# Reading an antibody interface with acyl-CoA-binding protein

The target is acyl-CoA-binding protein from Comamonadaceae: MSDLNTAFEAAKEAALNMSERPDNQTLLKLYGLYKQGAHGDNNEPKPGFTDFVASAKWNAWNQCKGMAQDDAKQQYIDMIQELL

The starting antibody Fv, numbered sequentially along each chain: VH: QVKLVESGGGVVQPGRSLRLSCEASGFTFSKSWIHWVRQAPGKGLEWVAVILTNSGLTYYADSVKGRFTISRDNSKNTVFMQMDSLRAEDTAVYYCHRNTHEGKKLFSYWGQGTLVTVSS VL: DIQMTQSPSTLSASVGDRVTITCRASQSVKKWLAWYQQKAGKAPKLLIYKASSLQSGVPSRFSGSGSETDFTLTISSLQPDDVATYYCQQYNIVLITFGQGTKVEIK

Computed backbone of the complex, before any changes:
Amino acid sequence: MSDLNTAFEAAKEAALNMSERPDNQTLLKLYGLYKQGAHGDNNEPKPGFTDFVASAKWNAWNQCKGMAQDDAKQQYIDMIQELL
Amino acid sequence: QVKLVESGGGVVQPGRSLRLSCEASGFTFSKSWIHWVRQAPGKGLEWVAVILTNSGLTYYADSVKGRFTISRDNSKNTVFMQMDSLRAEDTAVYYCHRNTHEGKKLFSYWGQGTLVTVSS
Amino acid sequence: DIQMTQSPSTLSASVGDRVTITCRASQSVKKWLAWYQQKAGKAPKLLIYKASSLQSGVPSRFSGSGSETDFTLTISSLQPDDVATYYCQQYNIVLITFGQGTKVEIK
Repeated sequence: MSDLNTAFEAAKEAALNMSERPDNQTLLKLYGLYKQGAHGDNNEPKPGFTDFVASAKWNAWNQCKGMAQDDAKQQYIDMIQELL
Repeated sequence: QVKLVESGGGVVQPGRSLRLSCEASGFTFSKSWIHWVRQAPGKGLEWVAVILTNSGLTYYADSVKGRFTISRDNSKNTVFMQMDSLRAEDTAVYYCHRNTHEGKKLFSYWGQGTLVTVSS
Repeated sequence: DIQMTQSPSTLSASVGDRVTITCRASQSVKKWLAWYQQKAGKAPKLLIYKASSLQSGVPSRFSGSGSETDFTLTISSLQPDDVATYYCQQYNIVLITFGQGTKVEIK
């Protein structure tokens, strides 16, 4: 690997250094795509319902379930490029 | 006004080493990715290496992997390239290149280049 | 690794001619393609980014088109100042690669 994995790692660093913070909805979508690309389908137990941040993150990843890891990586990269 | 200034080029024998420097100004250096791009005499542009804003994240072209090391010193606004085990095919003008895209625009800047000649 | 192939390698045309240079990527680069002009002894200069967006200060006779794998740089009316070598560049976030270049000459 592969140009895709190299670009995916670089996109993660770019996300950490953005000059303008995206809105929360965008950040959650990025989080879900990142987790799906890096780890595949969400198989982790759902967090307690009172932990709103953890629940939102878990749901964002879960919404990517079934997406191929390489497709998720590419979508993450594309989305970061648009936001830079 | 963005400015990139390369230095450290010269004439060396095969197998020897050189260290290139690129001093930057006119932009937020610590938040910028910096590339090295080279051009052999009469030839096209060839990407060589990039250093991301984390000093431990670097990527190299296969032709230089294991021989060249890119690094940066954010306190001096400077990128370096250590070139070891130099070969005749490394003869080129080496450009420092900032290539930053921000959604809608590409901010692309080049230094003047520094000539490295590797000959026996 | 994404390879960028330009054609032609050399192009001779008369002042006022329409000039077309093509660039083909070995895999999709979406719209993340730039065109550069390099005059002898100088660093490259950005002309076009995002496939079709004209850089500020570049004459309007330059235009770009294409997406995915096939891209075109057009000079609508070649001028003497346009004698140069032209390069396409794909720019994903970290992996950039250049075409081999197209040298444009006046007959």

Every structure and outcome here is a prediction from a modelled interface, not a measurement.

## CDR-H2 and the surrounding loops

Q: What does VH Asn54→Gly do in CDR-H2?

A: It underperforms the starting sequence in silico. VH Asn54 makes a backbone hydrogen bond with target Glu13, while the variant has no reliable pose. Glycine may make the loop too flexible.

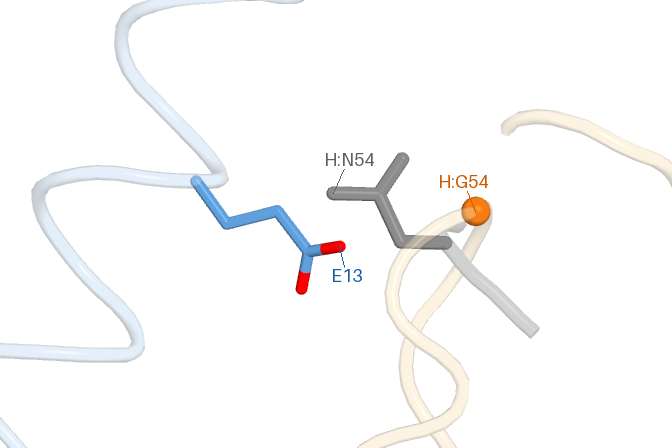
VH Asn54→Gly beside target Glu13, with the old side chain gray, the new residue orange and the target blue. Each close-up shows one of several predicted models, with close polar atoms joined by dashes; the text goes by what most predictions agree on, which may be fewer bonds.

Q: How does VH Trp33→His + VH Asn54→Lys fare, spanning CDR-H1 and CDR-H2?

A: The pair is inferior by the score. VH Trp33 covers target Ala10 and Ala14, which a smaller, more polar ring might do less well, but the variant cannot be placed with confidence.

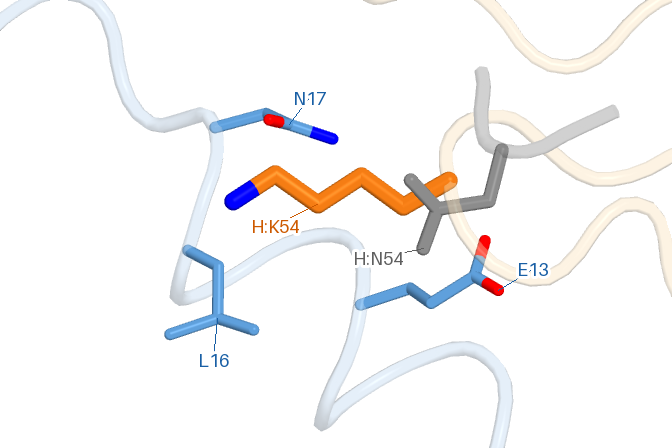
VH Asn54→Lys near target Glu13, Leu16 and Asn17.

Q: What about VH Leu57→Ile + VL Trp32→Met, in CDR-H2 and CDR-L1?

A: This is predicted to destabilize the complex. VH Leu57 has no steady contact, whereas VL Trp32 lies against target Gln81 and Glu82. Losing that broad ring is a plausible cause, though the new pose is uncertain.

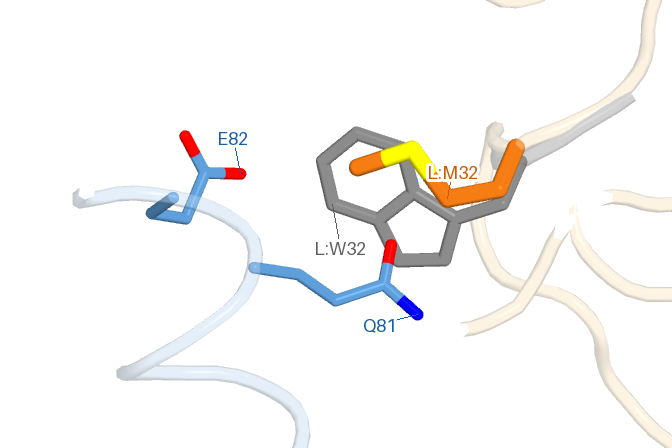
VL Trp32→Met overlaid on the parent pose, with target Gln81 and Glu82.

Q: What follows from VH Leu52→Gln + VL Tyr91→Leu, in CDR-H2 and CDR-L3?

A: It underperforms in silico, without a dependable pose. VH Leu52 rests on target Ala10 and Glu13, and VL Tyr91 only grazes target Gln81. Glutamine's polar amide may be a poor partner for alanine's methyl group.

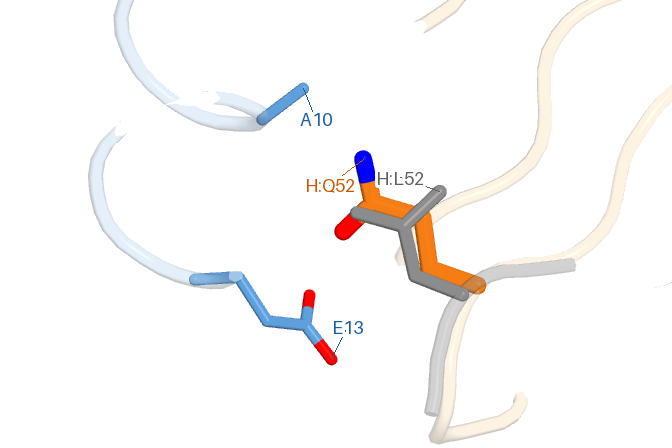
VH Leu52→Gln beside target Ala10 and Glu13.

Q: And VH Trp33→Lys + VL Asn92→Leu, in CDR-H1 and CDR-L3?

A: By the score it is inferior, so the start remains the parent sequence. VL Asn92 only brushes target Ile77 and Gln81, while VH Lys33 puts a charge where a ring covered the target's alanines. That may be costly, but no clear pose confirms it.

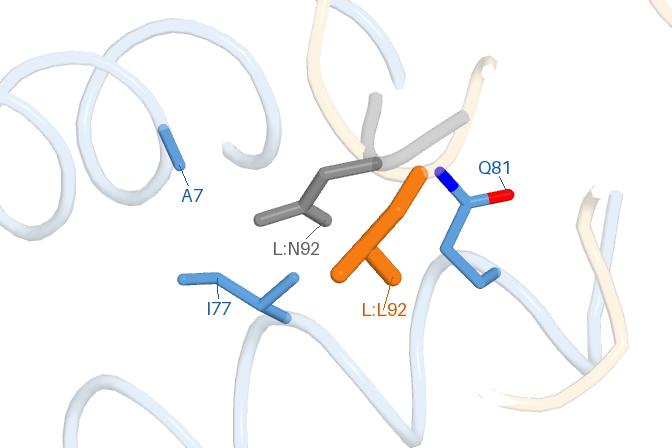
VL Asn92→Leu near target Ala7, Ile77 and Gln81.

Q: What happens with VH Tyr59→Met in CDR-H2?

A: It outperforms the parent sequence in silico and is carried forward. Methionine keeps tyrosine's packing against target Thr6 but gives up its hydrogen bond to target Glu9. In CDR-H3, VH His101 gains a hydrogen bond to target Gln81, and VH Lys104 bonds to the backbone of target Glu82 and Leu84. The slimmer, flexible side chain may let the whole antibody settle better.

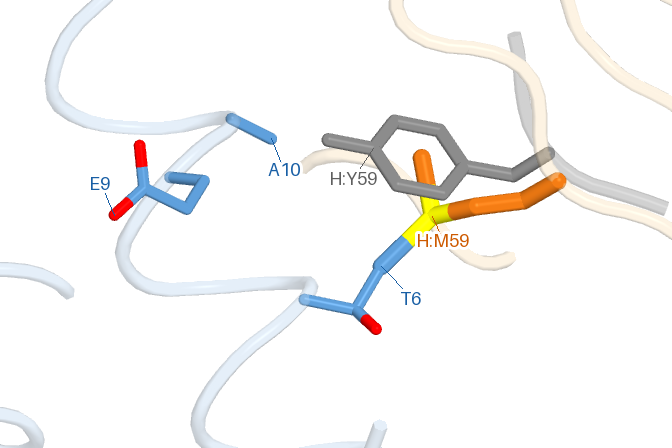
VH Tyr59→Met with target Thr6, Glu9 and Ala10.

## The target's alanine patch

Q: How does VH Trp33→His + VH Asn54→Lys behave with VH Met59 present?

A: It is level by the score and is not kept. Tryptophan's packing gives way to histidine's faint contact with target Ala10 and Glu13, and VH position 54 only grazes that glutamate before and after. Gains elsewhere, including VH Met59 against target Asp3, may compensate. The same pair underperformed earlier, so background matters.

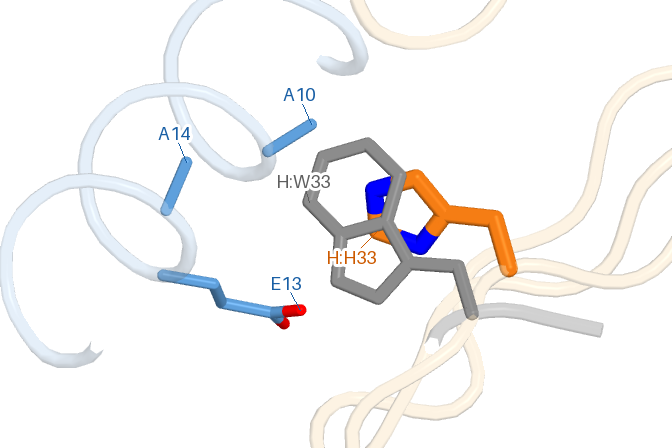
VH Trp33→His facing target Ala10, Glu13 and Ala14.

Q: What does VH Trp33→Phe do alone?

A: Predicted stability is about unchanged, and the parent sequence stays. Phenylalanine still covers target Ala14 but no longer Ala10. VL Ile93 gains packing against target Ile80, while hydrogen bonds to target Gln81 and Leu84 disappear.

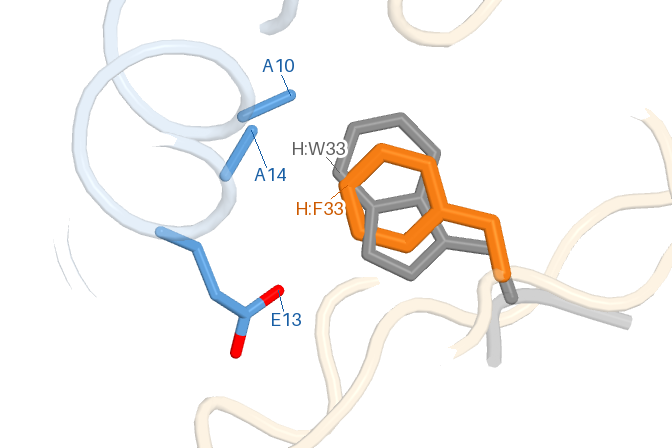
VH Trp33→Phe facing target Ala10, Glu13 and Ala14.

Q: Where does VH Leu52→Arg + VL Val94→Ser lead, in CDR-H2 and CDR-L3?

A: It is predicted to destabilize the complex greatly, and no trustworthy pose emerges. Both original side chains press against target Ala10. Swapping them for a charged group and a hydroxyl probably strips that alanine of its nonpolar cover.

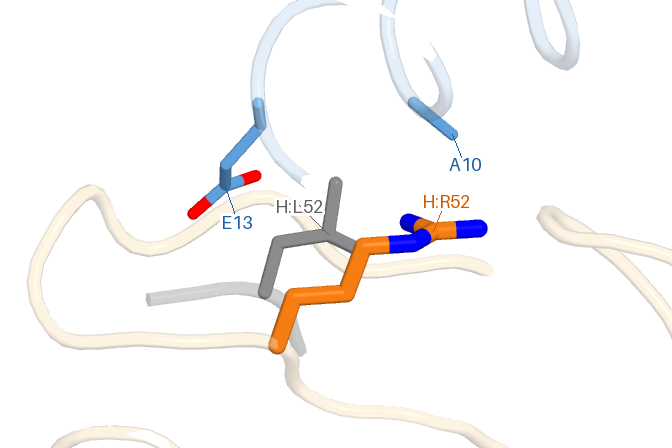
VH Leu52→Arg beside target Ala10 and Glu13.

Q: What comes of VH Trp33→Phe + VH Thr53→Phe, in CDR-H1 and CDR-H2?

A: Far superior by the score, this becomes the parent sequence. VH Phe33 covers target Ala10, Glu13 and Ala14. VH Phe53 keeps the backbone hydrogen bond with target Glu13 and trades threonine's side-chain bonds to target Glu13 and Asn17 for packing on the glutamate. VH Lys31 gains a backbone bond with target Asn17 and VH Leu52 reaches target Thr6 and Glu9, although VH His101 leaves target Gln81.

Since VH Phe33 alone is neutral, the gain points to VH Phe53, by itself or together with Phe33. Glutamate has a nonpolar stem, which may suit an aromatic neighbour.

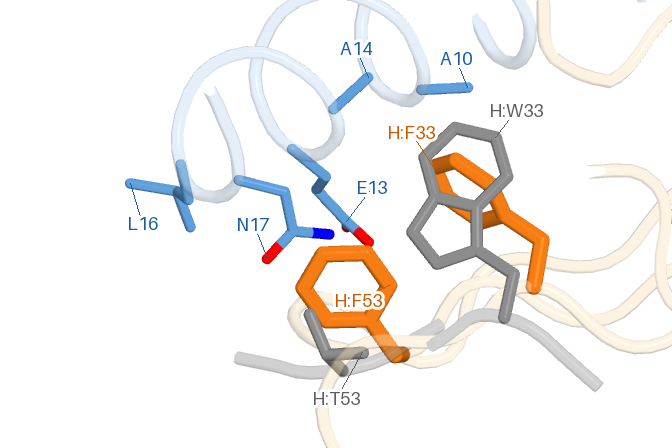
VH Trp33→Phe + VH Thr53→Phe with target Ala10, Glu13, Ala14, Leu16 and Asn17.

## Around target Glu13

Q: What is the effect of VH Asn54→Asp?

A: It underperforms heavily in silico. Asparagine packs against target Glu13 and makes a backbone hydrogen bond with it, whereas aspartate hardly reaches it. VH Leu52 also loses target Thr6. The two side chains are similar in shape, so repulsion between negative charges is the likely reason.

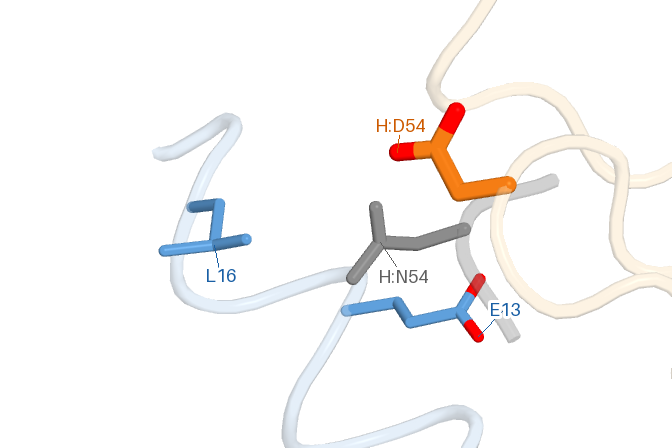
VH Asn54→Asp near target Glu13 and Leu16.

Q: How about VH Phe53→Met + VL Leu95→Met, the latter in CDR-L3?

A: The result is inferior by the score. VH Met53 preserves the contacts with target Glu13, but VL Met95 drops leucine's contact with target Ala7, and VH Leu52 loses target Thr6. Either substitution could be responsible.

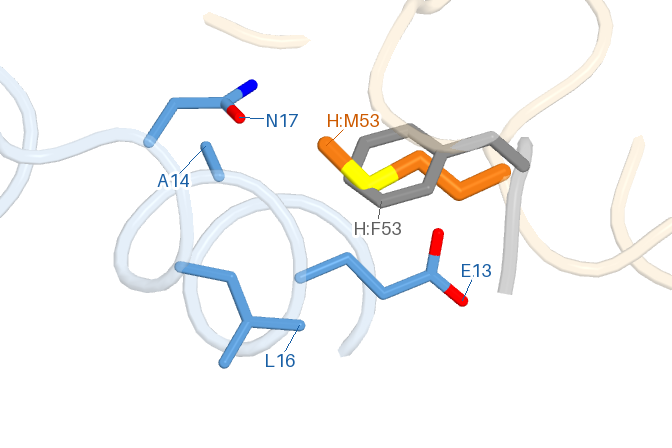
VH Phe53→Met with target Glu13, Ala14, Leu16 and Asn17.

Q: What does VH Ser55→Arg + VL Lys31→Arg bring to CDR-H2 and CDR-L1?

A: A large destabilization is predicted. VH Ser55 hydrogen-bonds to target Glu13 through backbone and side chain, and VL Lys31 forms a salt bridge with target Glu82. The variant's pose is unresolved, but arginine may be too bulky for the serine's place despite its complementary charge.

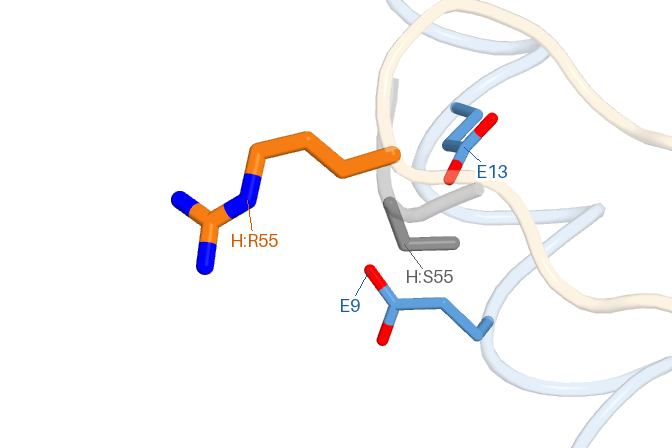
VH Ser55→Arg overlaid on the parent pose, with target Glu9 and Glu13.

Q: How does VH Phe33→Val + VH Asn54→Ser compare?

A: It is far inferior by the score. Serine retains asparagine's contacts with target Glu13, but valine loses the ring's hold on target Ala10, Glu13 and Ala14. The pose shifts and VH Leu52 leaves target Thr6. Valine seems too short, though this round does not isolate it.

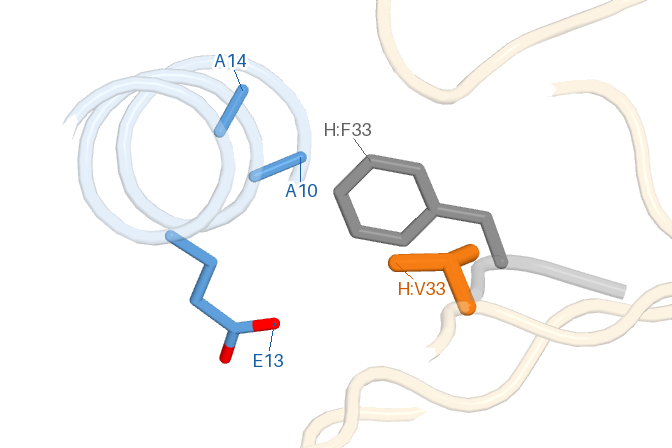
VH Phe33→Val with target Ala10, Glu13 and Ala14.

Q: And VH Phe33→His + VH Phe53→Ser?

A: In silico it underperforms by a wide margin, with no credible pose. Both phenyl rings around target Glu13 give way to more polar groups. VH His33 was tolerated in one earlier round, so the serine or the combined loss may matter more.

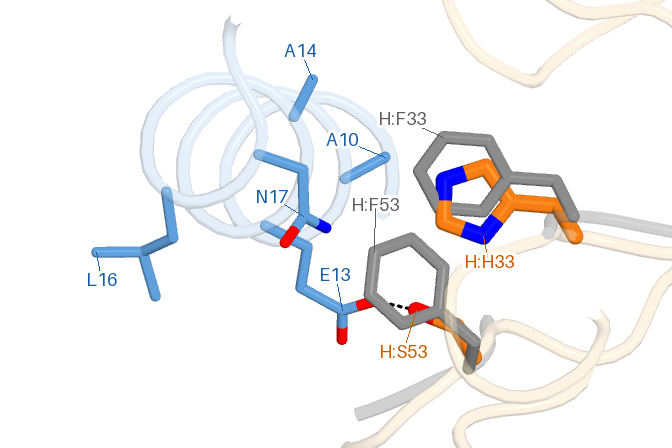
VH Phe33→His + VH Phe53→Ser near target Ala10, Glu13, Ala14, Leu16 and Asn17.

## CDR-L3 and the target's C-terminal helix

Q: What results from VH Leu57→Ile + VL Ile93→Thr?

A: The pair is predicted to destabilize the complex severely. In the parent sequence, VH Leu57 touches target Glu9, while VL Ile93 sits among target Ala10, Ala11, Ile80 and Gln81, with a backbone bond to the last. Smaller, polar threonine probably fills that space poorly, although the variant's placement is unreliable.

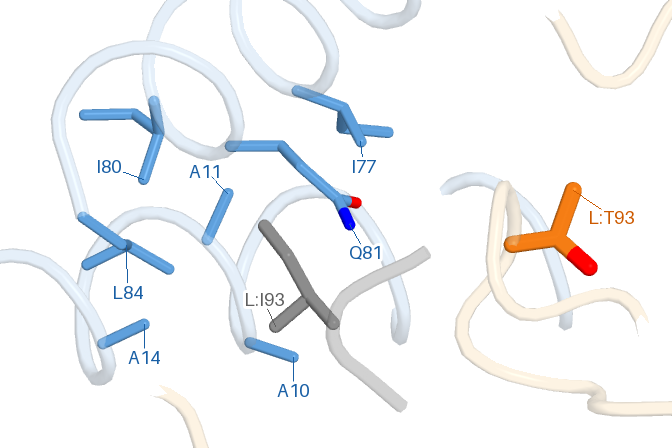
VL Ile93→Thr overlaid on the parent pose, with target residues including Ala10, Ala11, Ile80 and Gln81.

Q: What does VH Asn99→Leu + VL Asn92→Ser do in CDR-H3 and CDR-L3?

A: It outperforms the parent sequence in silico and is kept. Neither residue at VH position 99 steadily contacts the target, and VL Ser92 only skims target Gln81, where asparagine packed. VL Ile93 newly reaches target Leu84, but the substituted residues' own contacts do not explain the gain.

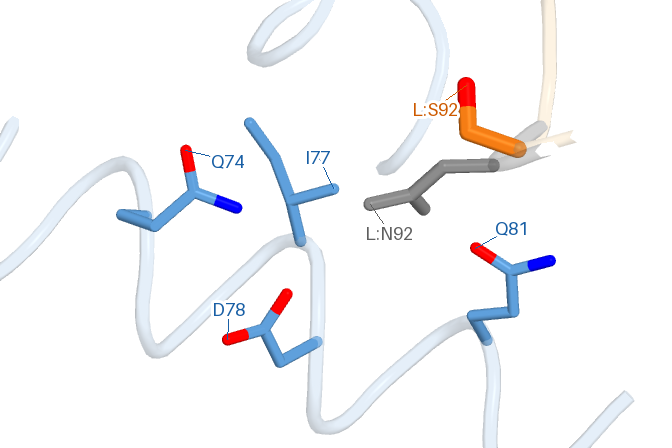
VL Asn92→Ser near target Gln74, Ile77, Asp78 and Gln81.

## The interface as a whole

The best design, far superior to the start by the score, carries VH Trp33→Phe + VH Thr53→Phe + VH Tyr59→Met + VH Asn99→Leu + VL Asn92→Ser.

Its sequence: VH: QVKLVESGGGVVQPGRSLRLSCEASGFTFSKSFIHWVRQAPGKGLEWVAVILFNSGLTMYADSVKGRFTISRDNSKNTVFMQMDSLRAEDTAVYYCHRLTHEGKKLFSYWGQGTLVTVSS VL: DIQMTQSPSTLSASVGDRVTITCRASQSVKKWLAWYQQKAGKAPKLLIYKASSLQSGVPSRFSGSGSETDFTLTISSLQPDDVATYYCQQYSIVLITFGQGTKVEIK

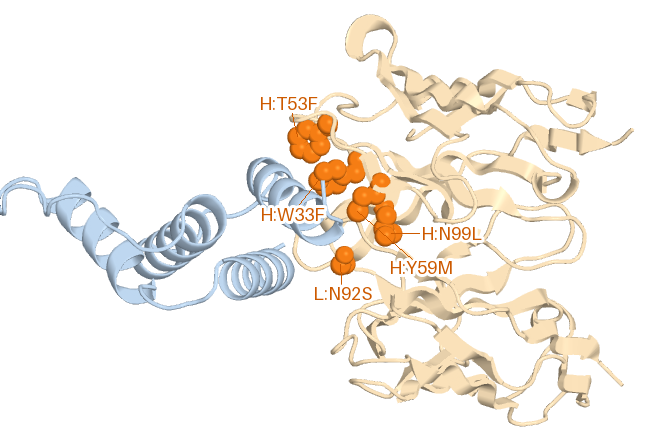
The final complex, with the target pale blue, the antibody pale orange and the substituted side chains as orange spheres.

The predictions favor nonpolar cover for target Ala10 and its neighbours: an aromatic ring at VH position 33, supported by VH Leu52, VL Val94 and VL Ile93, which also reaches the C-terminal helix. Around target Glu13 they favor VH Phe53 for packing and compact, neutral VH Asn54 and Ser55 for hydrogen bonds. Near target Thr6, methionine is preferred to tyrosine at VH position 59.

At the target's C-terminal end, the model keeps VL Trp32 against target Gln81 and Glu82, with salt bridges from VL Lys30 and Lys31 to target Asp78 and Glu82. The clearest thing to avoid is a negative charge at VH position 54, and glycine there is also disfavored. Paired substitutions suggest, less firmly, avoiding nonaromatic residues at VH 33, bulk at VH 55, and polar replacements at VH 52, VL 93 and VL 94.